# Fitting a nanobody to a tryptophan-bearing tail

A tryptophan sits one residue from the end of a bacterial DUF469 domain-containing protein, directly after another tryptophan. This tail and the neighbouring strands form most of the site for a designed nanobody.

Target: MATNRSRRLRKKMRVDEFQELGFDITWTFDASVSEAEIDATVDKFIEEVIEARKLGFHGGGHIEWEGIIATQTIGKCTEEDIAAVKAFWAGQKVTQLEVSELYDIWWS

Starting nanobody: QLQLVESGGGLVQAGGSLRLSCTASGSISRMGWFRQGPGKEREFVAVIIWMIGSTYYVDSVKGRFTISRDNAKNTLYLQMNSLKSEDTAVYYCAADKLLQPHYLYWGKGTRVTVSS

Here is the predicted structure of the unmutated complex.
């Protein structure tokens, strides 16, 4: 699209560099995993993948987990972020992992 | 499939208040309100990103409307204060399911009439 919009207008409209993309995730720990192991694994996920990539995870669970992943500031998650999340969980004791495609979190 | 059940609409004088509610039957990614006034196209009003808690409003309602959630009841609220005749509309609850961001579910709508 060939429009000459100001940066202020683009920010107000949440378009172009101000679009925010995120993705959803669910996972289920194997029944054999202890509560302490769950806490340690989730802490590791947060430190090594989420915080390291300047992302945020917003969710919860115990055996079954669900949440939304987005950037810490206005920004766009990427396919590389999804790949890193999938790679982390591929090495863990889970019976289920689902990750959505990227989407605009604000209904644009 | 996600079911949305709205309530709280009615007739109110200008300057008054109403609270709309919408209860959902499943895990939510985003949930919010649209409205359609007489002879107008449906327009966005407000949204909450369920798990983050972040909210966004159309400019015309900022400072007057407050969107909120009760996670335990899986229920969305819209507190509408300082109502104006131009707020007269059918208000629709809308949501998408976690993991399914491309399909938006709609409630049947609840009518709000603001009289002078």
């Amino acid at each position: 699209m060939a429009t000459n919009r100001s940066r202020r207008l683009r920010k107000k409209m949440r378009v172009d560099e101000f679009q925010e993309l995120g993705f959803d995730i669910t996972w289920t720990f194997d029944a054999s995993v202890s509560e302490a192991e769950i806490d340690a694994t989730v802490d590791k996920f947060i430190e090594e993948v989420i915080e390291a990539r300047k992302l945020g995870f917003h969710g919860g669970g115990h055996i079954e987990w669900e949440g939304i992943i987005a950037t810490q500031t206005i920004g766009k998650c990427t396919e590389e972020d999804i790949a890193a999340v999938k790679a982390f969980w591929a090495g863990q004791k889970v019976t289920q992992l689902e990750v959505s495609e990227l989407y605009d979190i604000w209904w644009s | 499939q996600l079911q949305l059940v709205e309530s709280g609409g009615g007739l109110v004088q200008a300057g008054g208040s109403l609270r709309l509610s919408c209860t959902a039957s499943g895990s939510i990614s985003r949930m919010g309100w649209f409205r359609q006034g007489p002879g107008k196209e449906r327009e966005f009003v407000a949204v909450i990103i369920w798990m983050i808690g972040s909210t966004y409003y159309v400019d015309s309602v900022k400072g007057r409307f407050t969107i909120s959630r009760d996670n335990a009841k899986n229920t969305l609220y819209l507190q509408m204060n300082s109502l104006k005749s131009e707020d007269t509309a059918v208000y629709y609850c809308a949501a998408d399911k976690l993991l399914q961001p491309h399909y938006l579910y709609w409630g049947k709508g609840t009518r709000v009439t603001v009289s002078s």

Every verdict on binding comes from scoring a predicted structure, with nothing measured. Residues are numbered sequentially along each chain, without an antibody scheme. Each mutant is built from the best design so far and compared with it.

## Around the target's tail

What does Ile49Leu + Tyr56Leu + His102Asn do to the nanobody? Predicted affinity increases, and all three edits carry forward. Position 49 still lies against the target's Ile105 and Trp106, and position 102 still hydrogen-bonds to its Glu101. Position 56 keeps target Trp106 but trades Arg14 for Met13 and Trp107. Leucine may suit that nonpolar patch, though no edit can be credited alone.

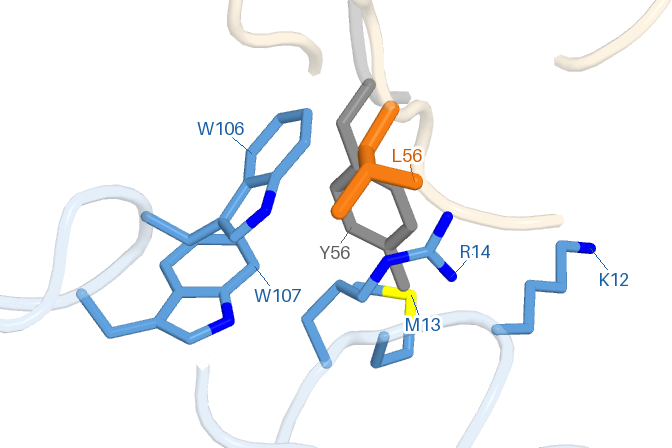
Tyr56Leu, with the old side chain gray, the new one orange, and target residues including Met13, Trp106 and Trp107 blue. These views use one predicted model apiece and draw its polar contacts as dashes; a bond that most other predictions lack is treated as absent in the text.

How does Leu49Tyr fare? It is far inferior by the score. Leucine rests on target Ile105 and Trp106, whereas the mutant cannot be placed reliably on the target. The larger ring probably lacks room.

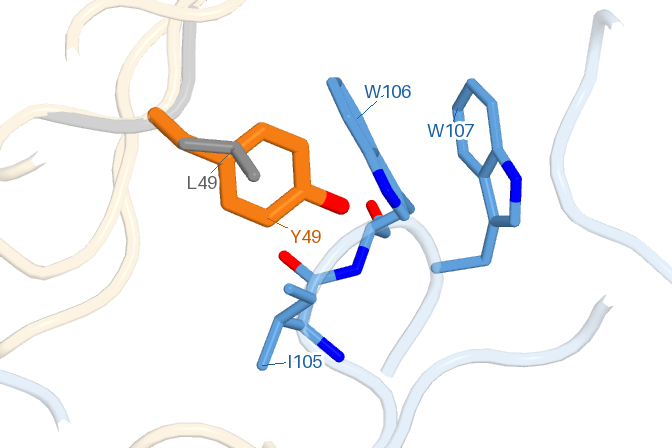
Leu49Tyr laid onto the earlier pose, beside target Ile105, Trp106 and Trp107.

What about Ile28Thr? Predicted affinity is essentially unchanged, and isoleucine stays. Neither side chain touches the target consistently. A hydrogen bond from binder Arg30 to target Ser108 disappears at no evident cost.

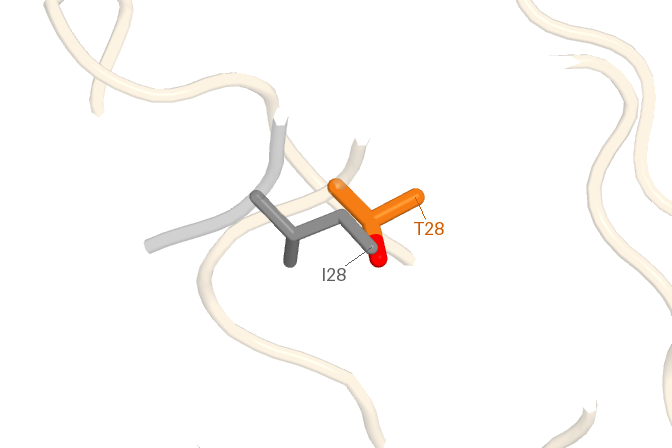
Ile28Thr, with no target residue near enough to draw.

What happens with Arg30Phe? Predicted affinity decreases sharply. Arginine lies against target Trp106 and hydrogen-bonds to its backbone and to Ser108. Phenylalanine's ring cannot donate those bonds, which may be why no dependable binding pose emerges.

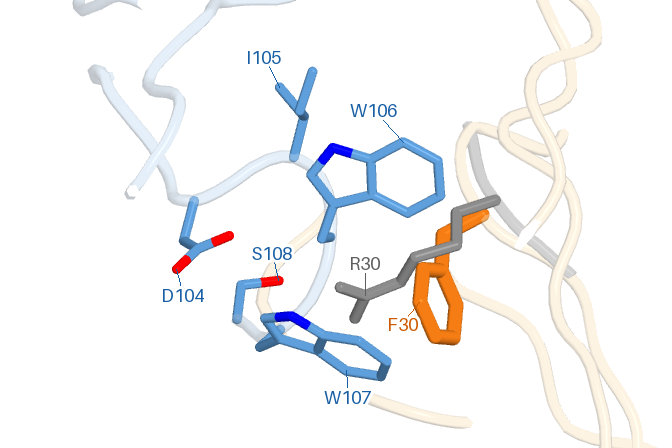
Arg30Phe laid onto the earlier pose, along target Asp104 to Ser108.

And Arg30Leu? This mutant is also far inferior by the score, with its placement uncertain. An aliphatic side chain does not replace arginine either, suggesting that the target's tail needs hydrogen-bond donors, a positive charge or both.

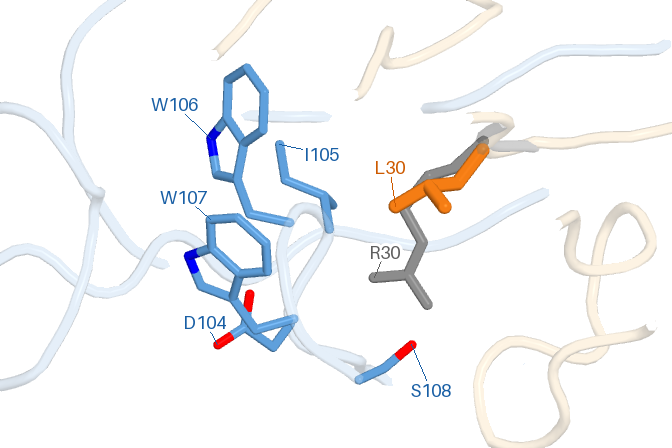
Arg30Leu laid onto the earlier pose, along target Asp104 to Ser108.

## The strands and the adjoining tail

What is the effect of Leu99Gly? Predicted affinity decreases. Glycine keeps the backbone hydrogen bond to target Asp24 but gives up leucine's packing against Asp24, Ile25, Thr26, Glu98 and Val99. Covering these target strands seems to add something the bond alone cannot.

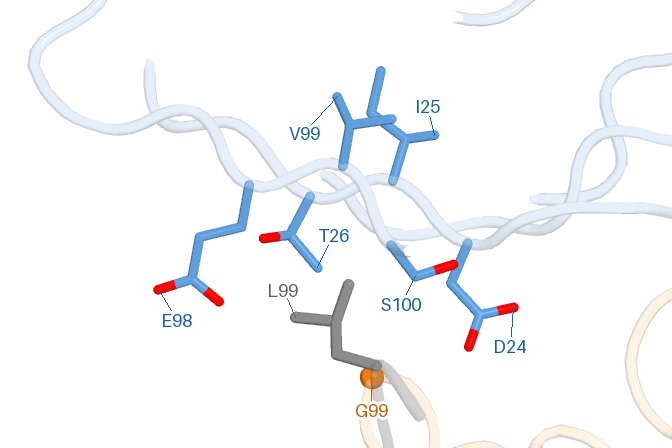
Leu99Gly among target Asp24 to Thr26 and Glu98 to Ser100.

How does Leu49Phe + Ile52Arg + Asn102Arg compare? It is far inferior by the score. The two arginines form salt bridges to target Glu20 and Glu101, respectively, while Phe49 exchanges target Trp106 for Ile68. Binder Leu56 also loses target Trp107. A ring at 49 may again disturb the fit, but the edits cannot be separated.

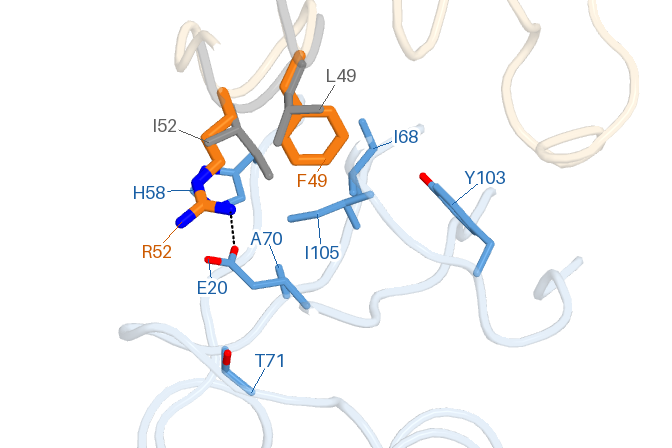
Ile52Arg and Leu49Phe near target Glu20, His58, Ile68 and Ile105.

What comes of Leu49Ile + Asp96Gly + Leu98Met? The result is a decrease in predicted affinity. Ile49 keeps the same partners, and Met98 adds target Gly67 to Asp24 and Glu66. Gly96 loses aspartate's hydrogen bond to target Ser108, and binder Arg30 loses its bonds to the tail. A looser hold there is plausible, though the responsible edit is unclear.

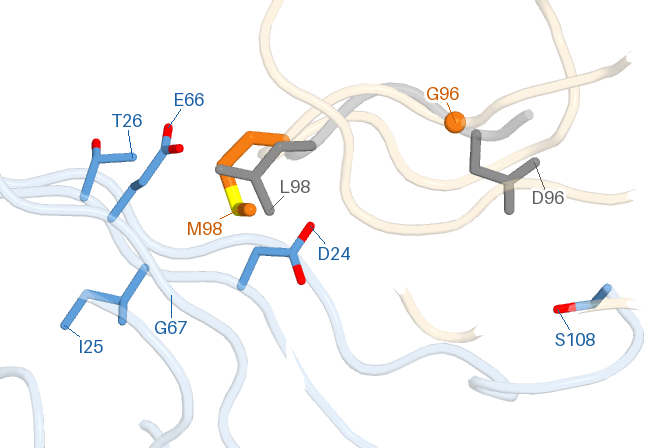
Leu98Met and Asp96Gly with target Asp24, Glu66, Gly67 and Ser108.

Where does Leu49Val land? It is about level by the score, so leucine remains. Valine no longer reaches target Ile105 but still meets Trp106, so a somewhat smaller hydrophobic residue appears to be tolerated.

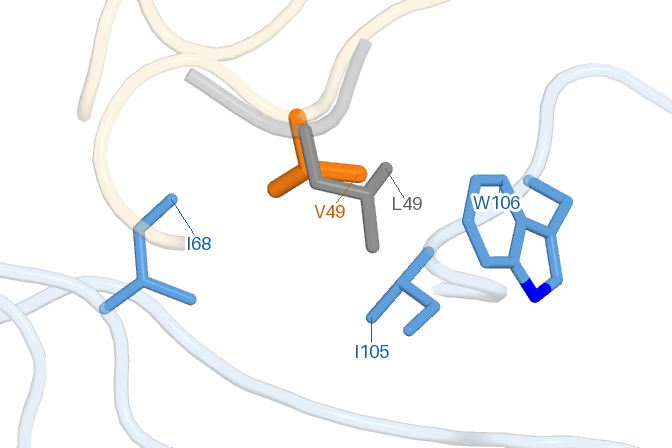
Leu49Val beside target Ile68, Ile105 and Trp106.

What follows from Ser27Thr + Arg30Ile + Val47Lys? Predicted affinity decreases greatly, and the model finds no convincing arrangement. Beforehand, Ser27 hydrogen-bonds to target Glu66, while Arg30 and Val47 both touch target Trp106. Losing arginine could be enough, although putting a charge in valine's place may contribute.

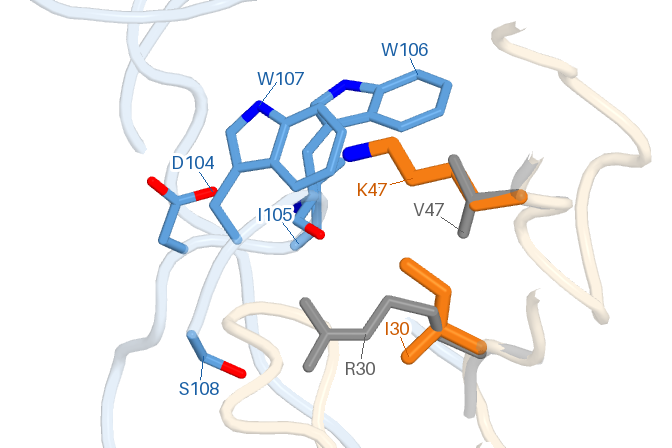
Arg30Ile and Val47Lys laid onto the earlier pose, along target Asp104 to Ser108.

How does Met51Tyr turn out? It is superior by the score and becomes the best design so far. Tyrosine retains methionine's contacts with target His58, Glu66, Gly67 and Ile68, adds Gly59, and hydrogen-bonds to Glu66. Glycines leave a strand's surface open, which probably suits a flat ring with a polar tip.

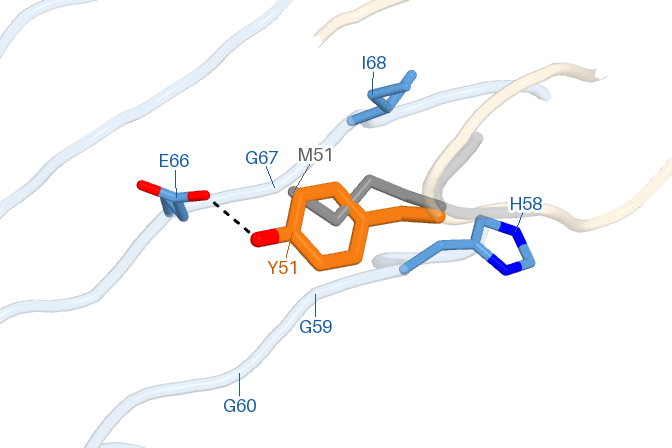
Met51Tyr against target His58 to Gly60 and Glu66 to Ile68.

What does Arg30His + Val47Asp + Leu99Ile bring? A large decrease in predicted affinity, with no trustworthy pose. In the model of the best design so far, Arg30 bonds to the backbone of target Asp104 and Ile105, Val47 touches both tryptophans, and Leu99 covers the strands. Histidine may be too short and aspartate too polar, but neither is tested alone.

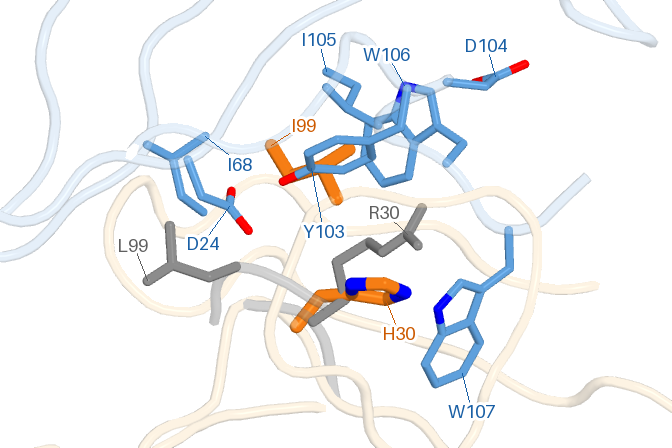
Leu99Ile and Arg30His laid onto the earlier pose, near target Asp24 and Tyr103 to Trp107.

What about Tyr51Leu + Leu56Tyr + Asp96His? The mutant is inferior by the score. Tyr56 keeps the target partners leucine has in this comparison, Arg14 and Trp106, and His96 preserves a hydrogen bond to target Trp107. Leu51 loses target Gly59 and the bond to Glu66, making it the likeliest cause, though an unproven one.

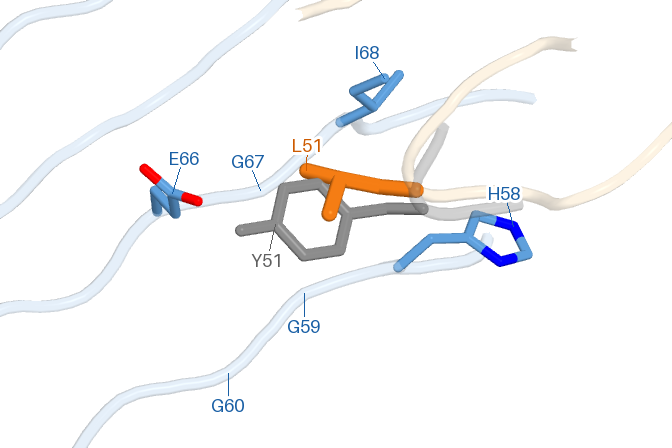
Tyr51Leu against target His58 to Gly60 and Glu66 to Ile68.

## The tryptophan pair and its surroundings

What happens with Asp96Asn? Predicted affinity increases, and the edit is kept. Aspartate touches and hydrogen-bonds to target Trp107, whereas asparagine has no stable target partner, so its own contacts do not explain the gain. Binder Arg30 does pick up a backbone bond to target Ser108, and removing a negative charge may free it to do so.

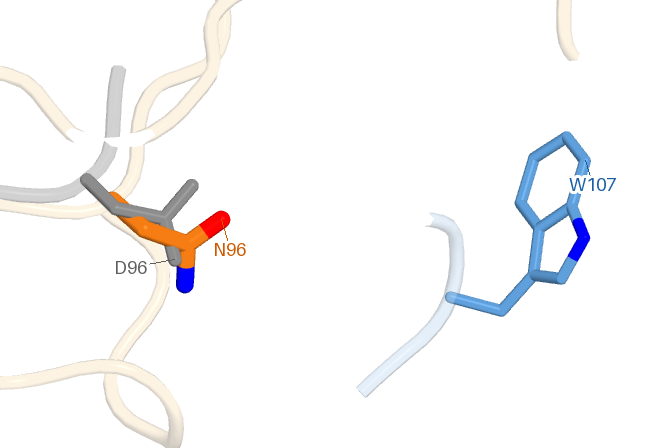
Asp96Asn beside target Trp107.

How does Leu49Asn fare? By the score, it is inferior. Both residues touch target Ile105 and Trp106, but a polar amide probably suits those hydrophobic neighbours less well. Binder Pro101 and Asn102 also lose their hydrogen bonds to target Ser108.

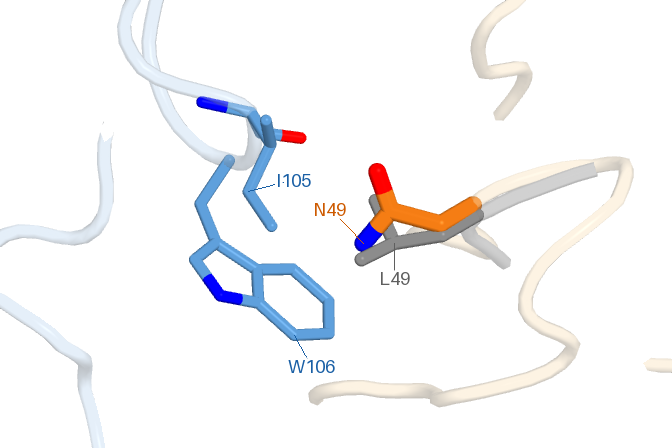
Leu49Asn beside target Ile105 and Trp106.

What is the effect of Arg30Ser + Tyr51Phe + Leu56Gln? Predicted affinity decreases steeply. Serine keeps none of arginine's contacts with the tail. Phe51 packs as tyrosine does but lacks the hydroxyl for target Glu66, and Gln56 holds target Trp106 while losing Met13 and Trp107. All three losses may matter.

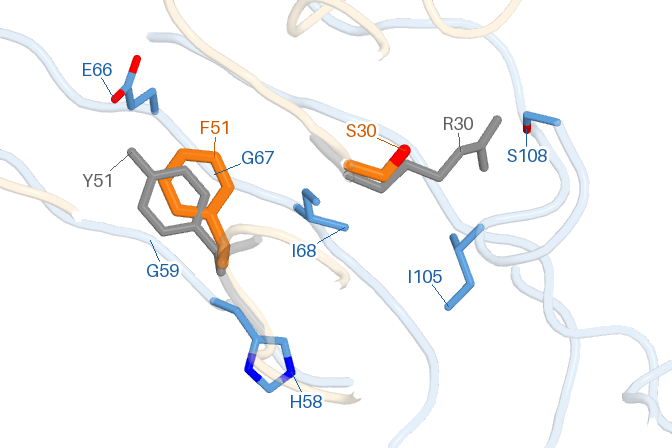
Tyr51Phe and Arg30Ser with target His58, Glu66, Ile105 and Ser108.

Where does Leu49Arg + Tyr51Lys + Leu56Gly land? It is far inferior by the score, and its position on the target is unresolved. Charges replace the residues covering target Ile105 and Ile68, and glycine removes the side chain that meets target Met13 and both tryptophans. Together they probably strip away too much packing.

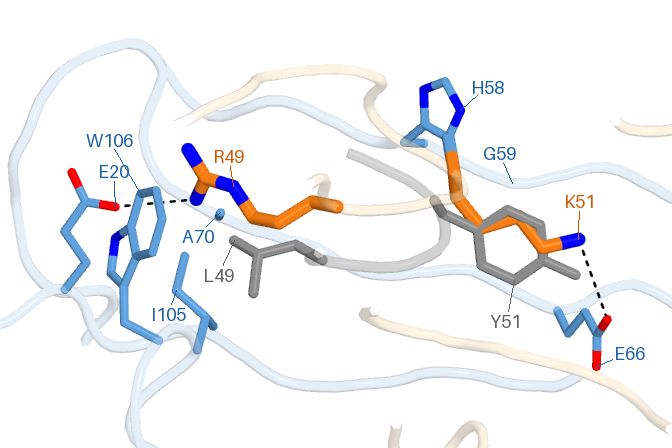
Tyr51Lys and Leu49Arg laid onto the earlier pose, near target His58, Glu66, Ile105 and Trp106.

What does Pro101His do? Predicted affinity holds roughly steady, and proline is retained. Both residues contact target Tyr103. Histidine leans on target Ser108, perhaps offsetting the loss of hydrogen bonds to that serine from binder positions 101 and 102.

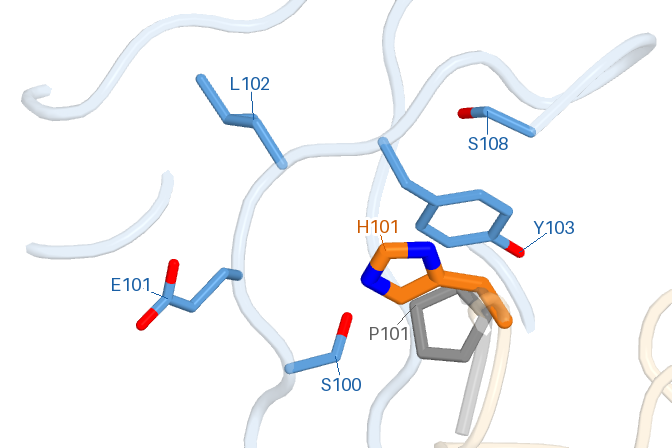
Pro101His near target Ser100 to Tyr103 and Ser108.

## The whole interface

The best design overall carries Ile49Leu + Met51Tyr + Tyr56Leu + Asp96Asn + His102Asn. It is far superior to the start by the score, and its interface is predicted with confidence.

Its sequence: QLQLVESGGGLVQAGGSLRLSCTASGSISRMGWFRQGPGKEREFVAVILWYIGSTLYVDSVKGRFTISRDNAKNTLYLQMNSLKSEDTAVYYCAANKLLQPNYLYWGKGTRVTVSS

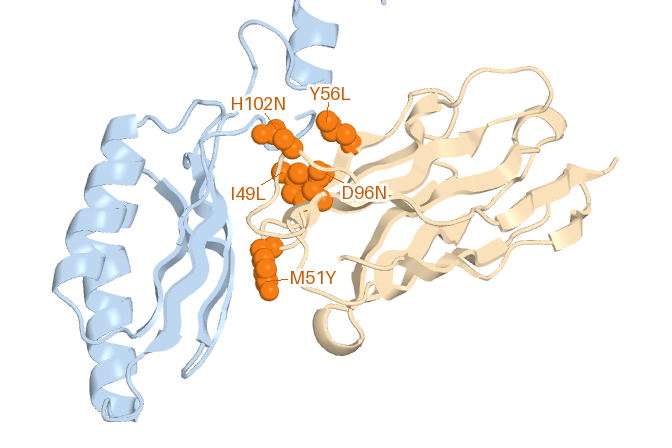
The whole final complex, with the target pale blue, the binder pale orange and side chains that differ from the start as orange spheres.

The predictions favor a binder that holds both the tail and the strands. At the tail, they favor arginine at binder position 30, donating hydrogen bonds to the target's backbone. Every mutant lacking it suffers a large decrease in predicted affinity. They also favor a modest aliphatic residue at 49 and asparagine over aspartate at 96. Binder Phe44, Val47 and Leu56 complete the hydrophobic setting for the tryptophans, though their individual contributions are untested.

On the strands, the predictions favor tyrosine at binder position 51, covering the glycines and bonding to target Glu66, and a packing side chain such as leucine at 99. Binder positions 28 and 101 each tolerate the one change tried. The edits to avoid are replacing Arg30, putting a ring or a polar group at 49, and removing the side chain at 99. Even new salt bridges are no guarantee of higher predicted affinity.